# Editing a nanobody against a nuclear transport factor 2 family protein

Target, a nuclear transport factor 2 family protein from Gammaproteobacteria: MNDSKKLEHFLHVQVEHWNKGDKEGFLGCYRDIAENGLDIEYVGYPKADPWVTLNAMWDQEREKIRIDILAAIVSGNEAACHHRNNRTTGEPATHTIELYKFENGHLSARYFIGR

Starting nanobody, numbered sequentially along the chain: QVQLVESGGGLVQAGGSLKVSCAASGRSISLYNLAWFRQAPGKEREFVSGITRSGITYYADSVKGRFTISRDNTKNTVSLQMDSLKPEDTAVYYCAAKDEDSSTGFWIIPIDYWGQGTQVTVSS

Predicted complex (target, then binder):
């Protein structure tokens, strides 16, 4: 499976595991694609360890958020995604734009957070 | 709404221990996820440790096993016990709070409130 197909598969599978409530599946898809490294950046915010970030995201937000993928566009080894994060509490949904780059087993993700 | 003031920084020898504390005012810290960040000279601010409202703790790999975060809702404080200090731990340490009234998606680390920082210097 080439890098473009691996990236496209990852983009959908991570959200599938999130919505199912499958933490091991969610973390596992990151482990599987990011064999040679993982970087996660919240654009405009200080850095954190990516695995701390993923675990904290799950532990604190999974119960509150269901994700709709509104767009996912893959071009070569890069992708742009638009997620709508629906809140289970009835509050207005929030939106993120996520930019991914995948090369030689290294995954980099940059997240832009909507209000 | 919440104001954060750090204290307890200072100079310590490598291998030593130091505790930094953050006093909150204006609102109870029970409303917030809390964290410590640090910024070394010439580097970007980085996550050190966090503790959620429910008490779940997180640590950067570089400090895991050496640092312990704790919160005391009665005293309205969050603390970071730093043991086995190394020269690379030298930085300004910032207290941070995240309001959980609303979330902006996946992330729980985007910070709403910052303290002014306290200097920790570890000499070799």
């Amino acid at each position: 499976m080439n890098d473009s197909k691996k990236l496209e598969h990852f983009l959908h599978v991570q959200v599938e595991h999130w919505n199912k409530g499958d933490k091991e599946g969610f973390l596992g898809c990151y482990r599987d694609i990011a064999e040679n490294g993982l970087d996660i950046e919240y654009v405009g915010y200080p850095k954190a360890d990516p695995w701390v970030t993923l675990n904290a995201m799950w532990d604190q937000e999974r119960e509150k958020i269901r994700i709709d993928i509104l767009a996912a566009i893959v071009s070569g080894n890069e992708a742009a995604c638009h997620h709508r994060n629906n809140r289970t509490t009835g509050e207005p949904a929030t939106h993120t734009i996520e930019l991914y780059k995948f090369e030689n087993g290294h995954l980099s993700a940059r997240y832009f957070i909507g209000r | 709404q919440v104001q954060l003031v750090e204290s307890g920084g200072g100079l310590v020898q490598a291998g030593g221990s130091l505790k930094v504390s953050c006093a909150a005012s204006g609102r109870s810290i029970s409303l917030y996820n809390l964290a410590w960040f640090r910024q070394a000279p010439g580097k970007e601010r980085e996550f050190v440790s966090g503790i959620t409202r429910s008490g779940i703790t997180y640590y950067a790999d570089s400090v895991k096993g050496r640092f312990t975060i704790s919160r005391d809702n009665t005293k309205n404080t969050v603390s970071l016990q730093m043991d086995s200090l190394k020269p690379e731990d030298t930085a300004v340490y910032y207290c941070a709070a995240k309001d959980e009234d609303s979330s902006t998606g996946f992330w729980i680390i985007p910070i709403d409130y910052w303290g002014q920082g306290t200097q920790v210097t570890v000499s070799s």

All structures and binding effects described here were computed rather than measured.

## T104N, F106L, W107F and I108F

Four replacements in the nanobody's CDR3 loop, T104N, F106L, W107F and I108F, were together predicted to diminish binding. Neither this candidate nor the starting design could be placed reliably on the target, so contacts offered no explanation. The starting design remained the baseline, the best design so far.

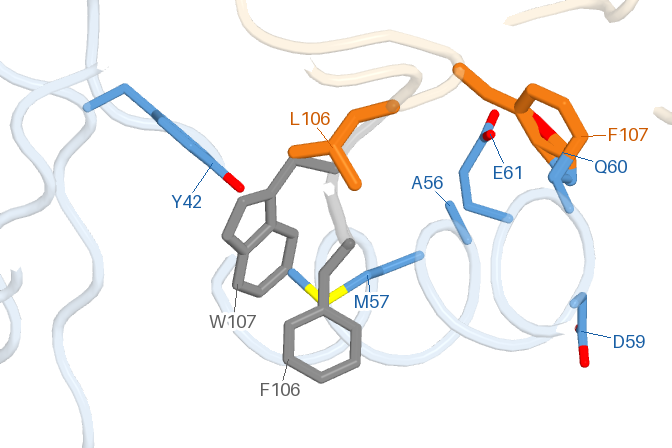
F106L and W107F in an overlay near target Tyr42, Ala56 and Gln60, with old side chains gray, new ones orange and target residues blue. Only one of the repeated predictions is pictured each time, with dashes for its possible hydrogen bonds; only those that persist from model to model count as bonds in the text.

## T104S and F106A

With T104S and F106A in CDR3, the nanobody was predicted to bind better. It now had a credible position on the target, with Ser104 against target Ile113 and Ala106 against target Tyr42. Smaller side chains may have let the loop settle closer, though neither replacement was tested alone. Both entered the baseline.

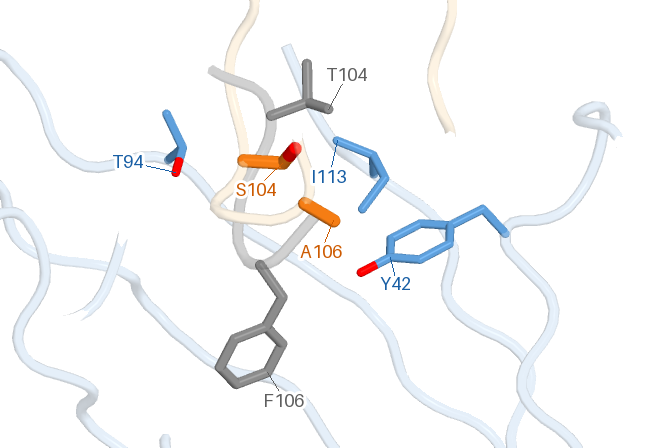
F106A and T104S in an overlay with target Tyr42, Thr94 and Ile113.

## I56K, G105D, I109V and P110A

Combining I56K in CDR2 with G105D, I109V and P110A in CDR3 was predicted to boost binding greatly. Where Ile56 had only grazed target Gln60, the positively charged Lys56 formed a salt bridge with target Asp59. Asp105, like the glycine before it, made only light contacts. Ile109 and Pro110 had both leaned on target Tyr42 and Tyr45, whereas Val109 took Tyr42 and Ala110 took Tyr45.

Elsewhere, binder Arg45 gained a hydrogen bond between its backbone and that of target Lys47. All four replacements were carried forward, and their individual shares of the gain were unknown.

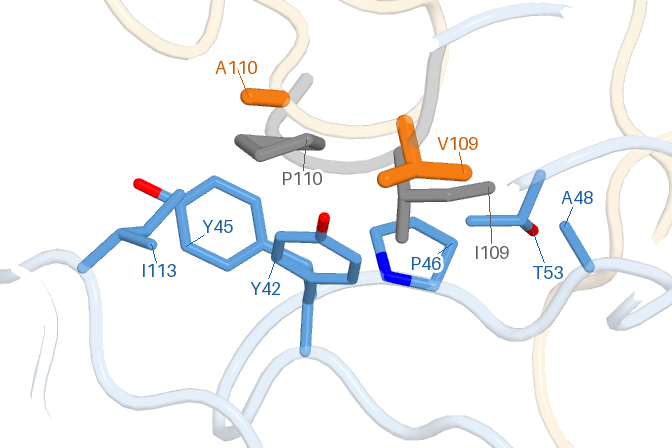
I109V and P110A beside target Tyr42, Tyr45, Pro46 and Ala48.

## W107R and I108Y

The CDR3 pair W107R and I108Y was predicted to diminish binding sharply. Trp107 and Ile108 had both rested on target Ala56, and without them the nanobody had no dependable placement. A charge and a bulky phenol may have been a poor match for that small nonpolar spot. The baseline stood.

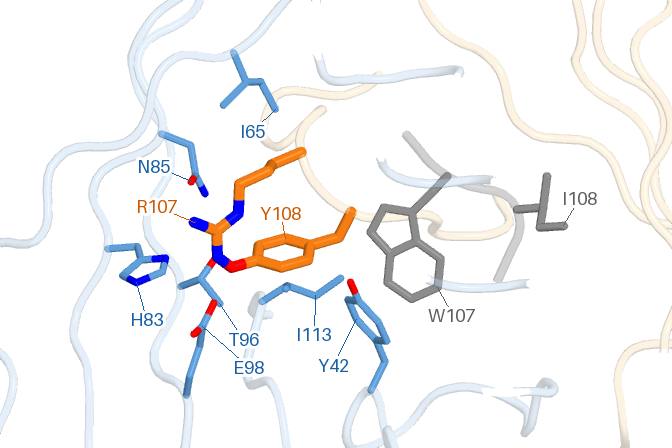
W107R and I108Y in an overlay with target Tyr42, Ile65, Asn85 and Ile113.

## N33S and I108L

A candidate with N33S in CDR1 and I108L in CDR3 was predicted to bind better. Asn33 had brushed target Gln60, while Ser33 made no lasting contact. Leu108 kept isoleucine's contact with target Ala56 and also reached Val52, suggesting that its different branching suited this hydrophobic patch. Binder Tyr58 gained a hydrogen bond to target Gln60 as well. The pair was kept, with the credit shared.

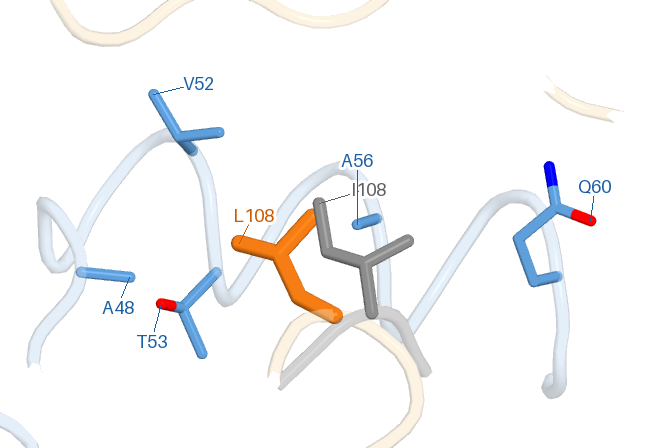
I108L near target Val52, Thr53 and Ala56.

## Y59F, S103G, L108R and V109I

Y59F in CDR2, together with S103G, L108R and V109I in CDR3, gave a candidate predicted to bind much worse. No convincing complex emerged, and it was dropped. Tyr59 and Ser103 had made only glancing contacts, but Leu108 had covered target Val52 and Ala56, and Val109 had sat against target Tyr42, Tyr45 and Pro46. Putting a charge on the nonpolar patch was one plausible cause among the four changes.

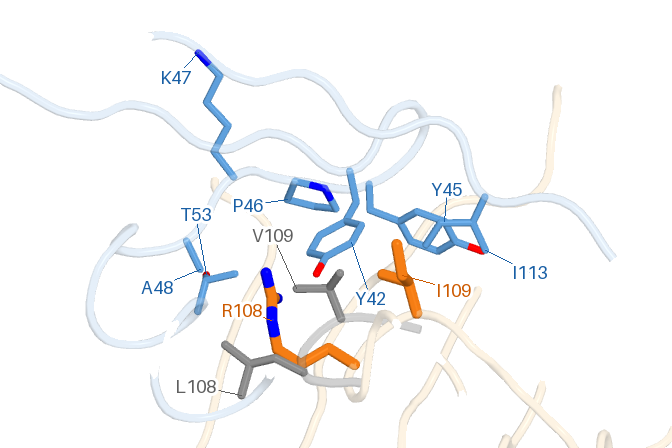
V109I and L108R with target Tyr42, Tyr45, Pro46 and Thr53.

## S102R

The single CDR3 replacement S102R was predicted to boost binding. Ser102 had no consistent partner, whereas Arg102 lightly touched target Glu61, Lys64 and Glu91, and neighboring Ser103 gained a backbone hydrogen bond to target Glu91. A positive charge near two glutamates may have drawn the loop in, even without a salt bridge. Arg102 joined the baseline.

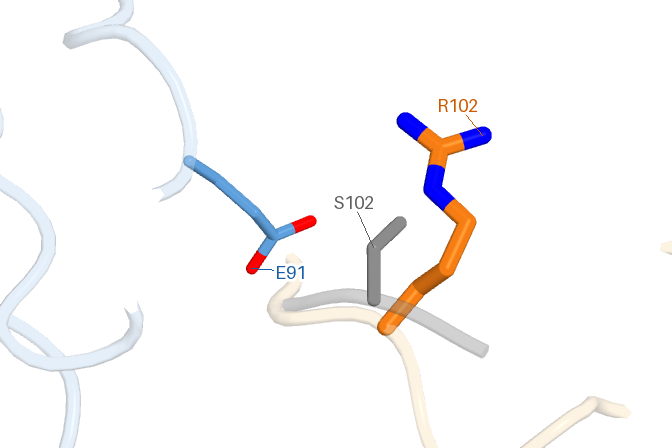
S102R alongside target Glu91.

## D105Y

D105Y, in the middle of CDR3, was predicted to diminish binding severely. In the current baseline, Asp105 had become well connected: it formed a salt bridge with target Arg87, hydrogen bonds to Asn85 and Thr94, and a backbone hydrogen bond to Tyr42. Tyrosine kept the backbone bond and lay against target Met57, Tyr111 and Ile113, but lost the other polar links. Extra hydrophobic contact apparently could not replace them, and aspartate stayed.

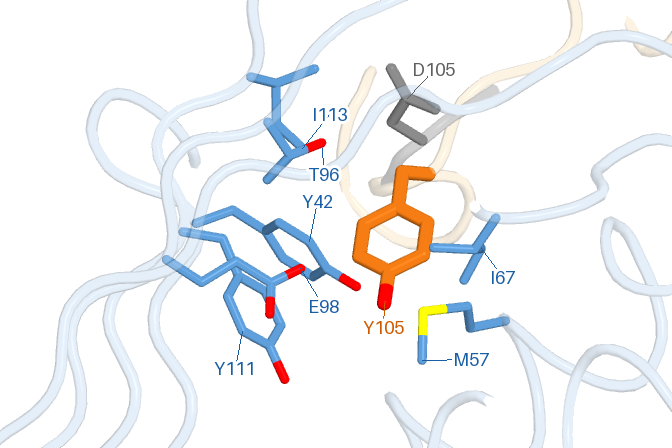
D105Y among target Tyr42, Met57, Tyr111 and Ile113.

## S103T and S104P

The candidate carrying S103T and S104P in CDR3 was predicted to bind far worse. Ser103 had hydrogen bonded to target Glu61, Arg87 and Glu91, and Ser104 had made a backbone hydrogen bond to Glu61. Thr103 held no stable contact, and Pro104 simply rested on target Arg87. Threonine adds a branch, and proline restricts the backbone and lacks an amide hydrogen, so either could have disturbed this turn. Neither was retained.

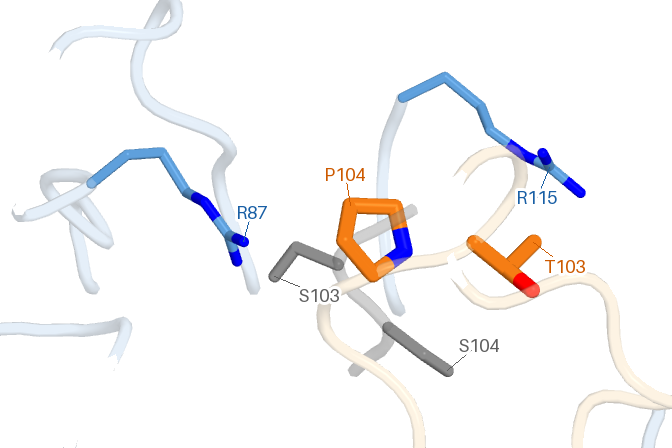
S103T and S104P in an overlay with target Arg87 and Arg115.

## D105K and V109I

Together, the CDR3 replacements D105K and V109I were predicted to diminish binding greatly. Lys105 gave up aspartate's links to target Asn85, Arg87 and Thr94 and paired with target Glu98, while Ile109 lost valine's contact with target Tyr45. The nanobody shifted, losing hydrogen bonds to target Lys47 and Gln60. The new salt bridge seemed too little compensation, and the baseline held.

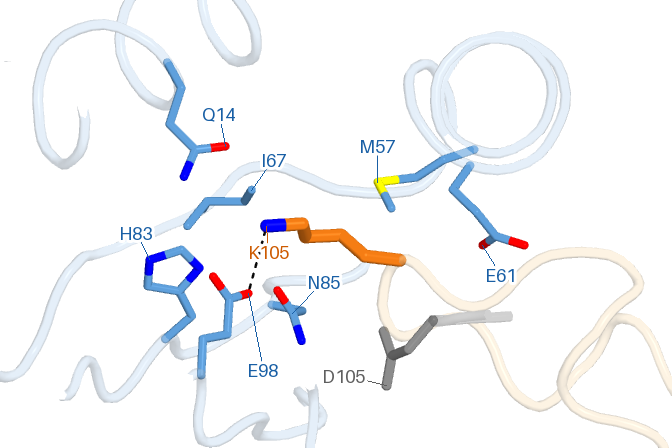
D105K near target Met57, Ile67, Asn85 and Glu98.

## Y58Q, Y59S, S103T and L108Y

With Y58Q and Y59S in CDR2 and S103T and L108Y in CDR3, the nanobody was predicted to bind much worse. Its position on the target became uncertain, and the set was discarded. Tyr59 had contributed little contact, but Tyr58 had covered target Val52 and Ala56 while hydrogen bonding to Asp59 and Gln60. The polar links of Ser103 and the nonpolar fit of Leu108 were also at stake, so no single cause could be assigned.

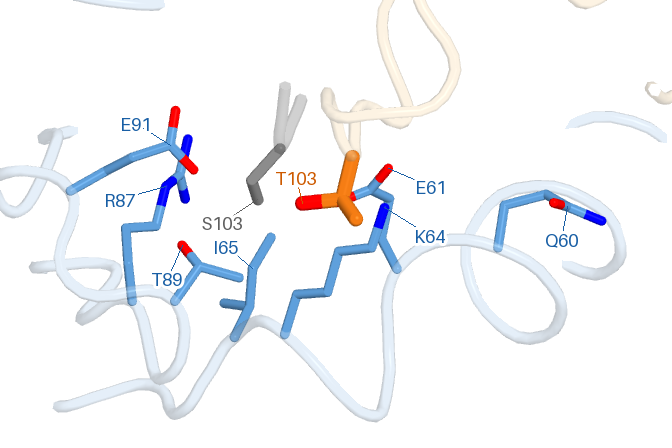
S103T in an overlay with target Glu61, Lys64, Arg87 and Glu91.

## S104D and V109K

Introducing S104D and V109K into CDR3 was predicted to diminish binding steeply. The candidate lacked a trustworthy bound arrangement and was set aside. Lysine was probably ill suited to valine's place among the rings of target Tyr42, Tyr45 and Pro46. Asp104 might also have been repelled by target Glu61, the serine's former partner.

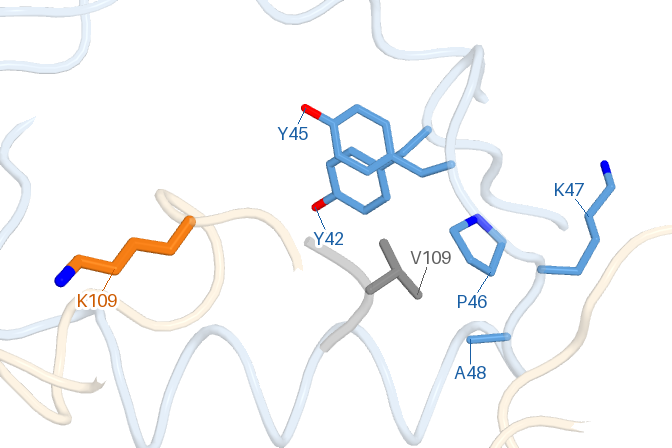
V109K in an overlay with target Tyr42, Tyr45 and Pro46.

## D105E and V109T

The CDR3 combination of D105E and V109T was predicted to bind worse. Glu105 preserved aspartate's bonds to target Tyr42, Asn85, Arg87 and Thr94. Thr109, similar to valine in shape but polar, kept target Pro46 and lost both tyrosines. That pointed toward position 109, although binder Ser103 also lost contacts with target Lys64 and Glu91. The baseline was unchanged.

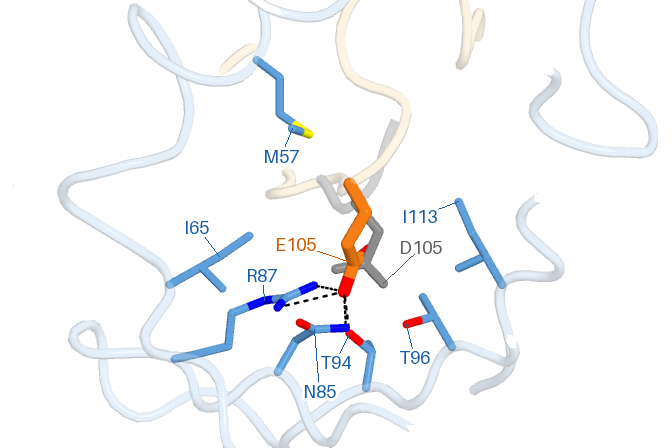
D105E among target Asn85, Arg87, Thr94 and Ile113.

## S104E and D105E

Pairing S104E with D105E in CDR3 was predicted to leave binding about the same. Glu105 again maintained aspartate's polar network. Glu104 kept the backbone hydrogen bond to target Glu61 and added a salt bridge with target Arg115, without a net gain, so the baseline stayed. This tolerance for acids suggested that the two preceding candidates had suffered mainly from their changes at position 109.

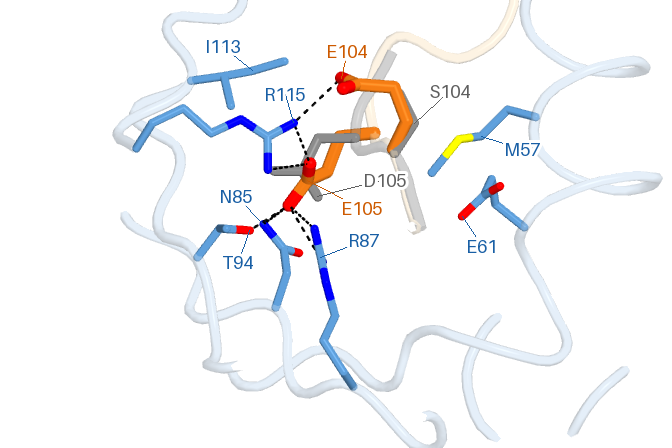
D105E and S104E with target Glu61, Asn85, Arg87 and Arg115.

## S104L

On its own, S104L in CDR3 was predicted to diminish binding. Leucine lost serine's backbone hydrogen bond to target Glu61 and merely skimmed that residue, Arg87, Ile113 and Gly114. Nearby, binder Glu100 and Ser103 lost backbone hydrogen bonds to target Lys64 and Glu91, respectively. A bulky nonpolar group seemed to unsettle this polar stretch, and serine remained.

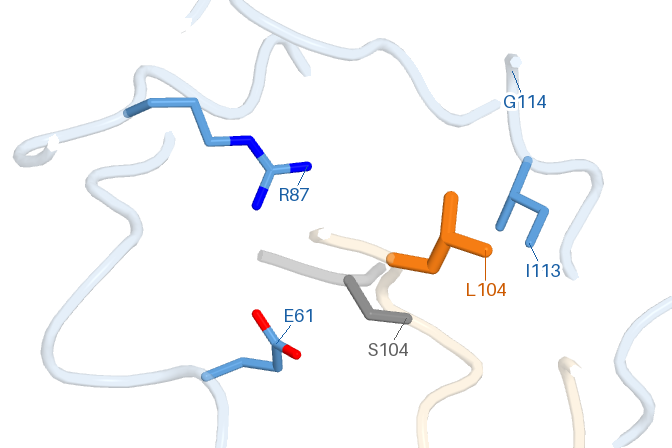
S104L beside target Glu61, Arg87, Ile113 and Gly114.

## V109G

The candidate with V109G in CDR3 was predicted to bind far worse. Valine had fitted against target Tyr42, Tyr45 and Pro46, while glycine, with no side chain, made only faint contacts. Binder Arg45 and Glu46 also lost their hold on target Lys47, suggesting that valine helped seat the framework as well as the loop. Val109 was kept.

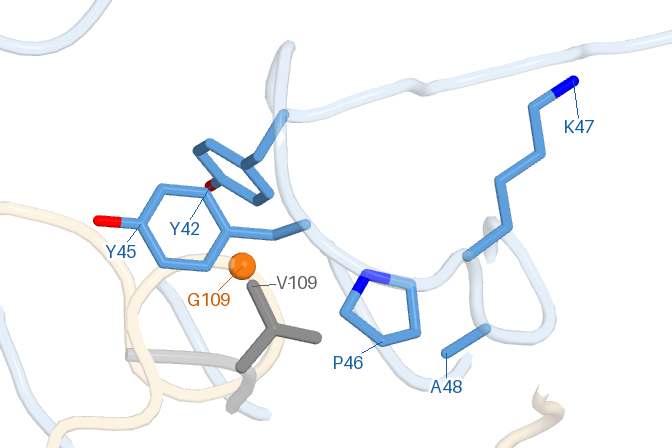
V109G next to target Tyr42, Tyr45, Pro46 and Lys47.

## D105S and A106V

The neighboring CDR3 replacements D105S and A106V were predicted to diminish binding substantially. Val106 kept alanine's contact with target Tyr42 and added Ile113, but the short, neutral Ser105 made none of aspartate's hydrogen bonds or its salt bridge. Losing the acid was the likelier cause, given the other results at 105, though crowding by valine could not be excluded. Neither was adopted.

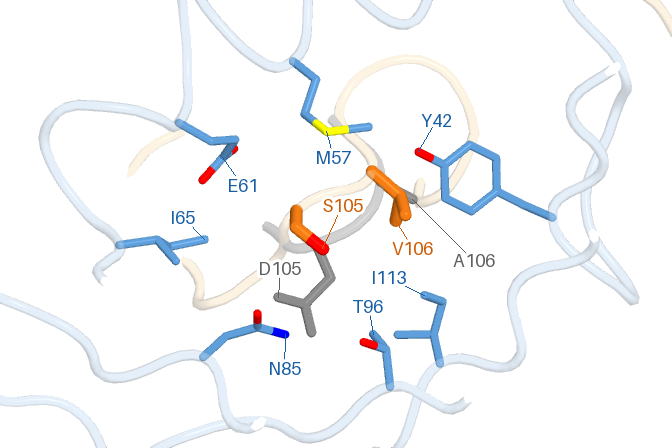
D105S and A106V with target Tyr42, Glu61, Asn85 and Ile113.

## The final design

The best design overall was the baseline reached with S102R. It carried N33S, I56K, S102R, T104S, G105D, F106A, I108L, I109V and P110A, and was predicted to bind far better than the starting nanobody, with a confidently modelled interface.

Final sequence: QVQLVESGGGLVQAGGSLKVSCAASGRSISLYSLAWFRQAPGKEREFVSGITRSGKTYYADSVKGRFTISRDNTKNTVSLQMDSLKPEDTAVYYCAAKDEDRSSDAWLVAIDYWGQGTQVTVSS

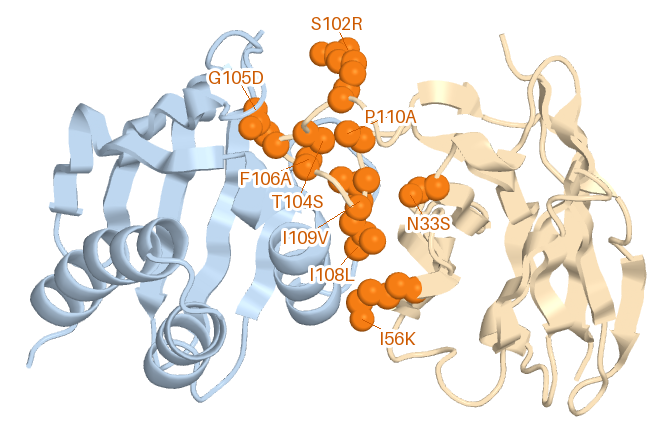
The whole final complex, with the target pale blue, the binder pale orange and side chains that differ from the start as orange spheres.

## What this target wants from a binder

The predictions favored an acid at binder position 105, facing target Arg87, Asn85 and Thr94. Aspartate and glutamate both made this network, whereas candidates that swapped in tyrosine, lysine or serine fared much worse. Beside it, the preferred loop had arginine at 102, a hydrogen-bonding serine at 103 and a small alanine at 106. Position 104 accepted serine or glutamate, both of which kept the backbone bond to target Glu61.

They also favored closely fitting nonpolar side chains at two patches: binder Trp107 and Leu108 on the target helix around Ala56, and binder Val109 and Ala110 among target Tyr42, Tyr45 and Pro46. Binder Lys56 and Tyr58 added polar links to target Asp59 and Gln60, and the framework made backbone bonds to target Lys47.

The clearest things to avoid were removing the acid at 105, putting leucine at 104 and stripping the side chain from 109. Charged or polar replacements at 107 to 109, proline at 104 and changes to Ser103 were also disfavored, although those were only tried alongside other replacements.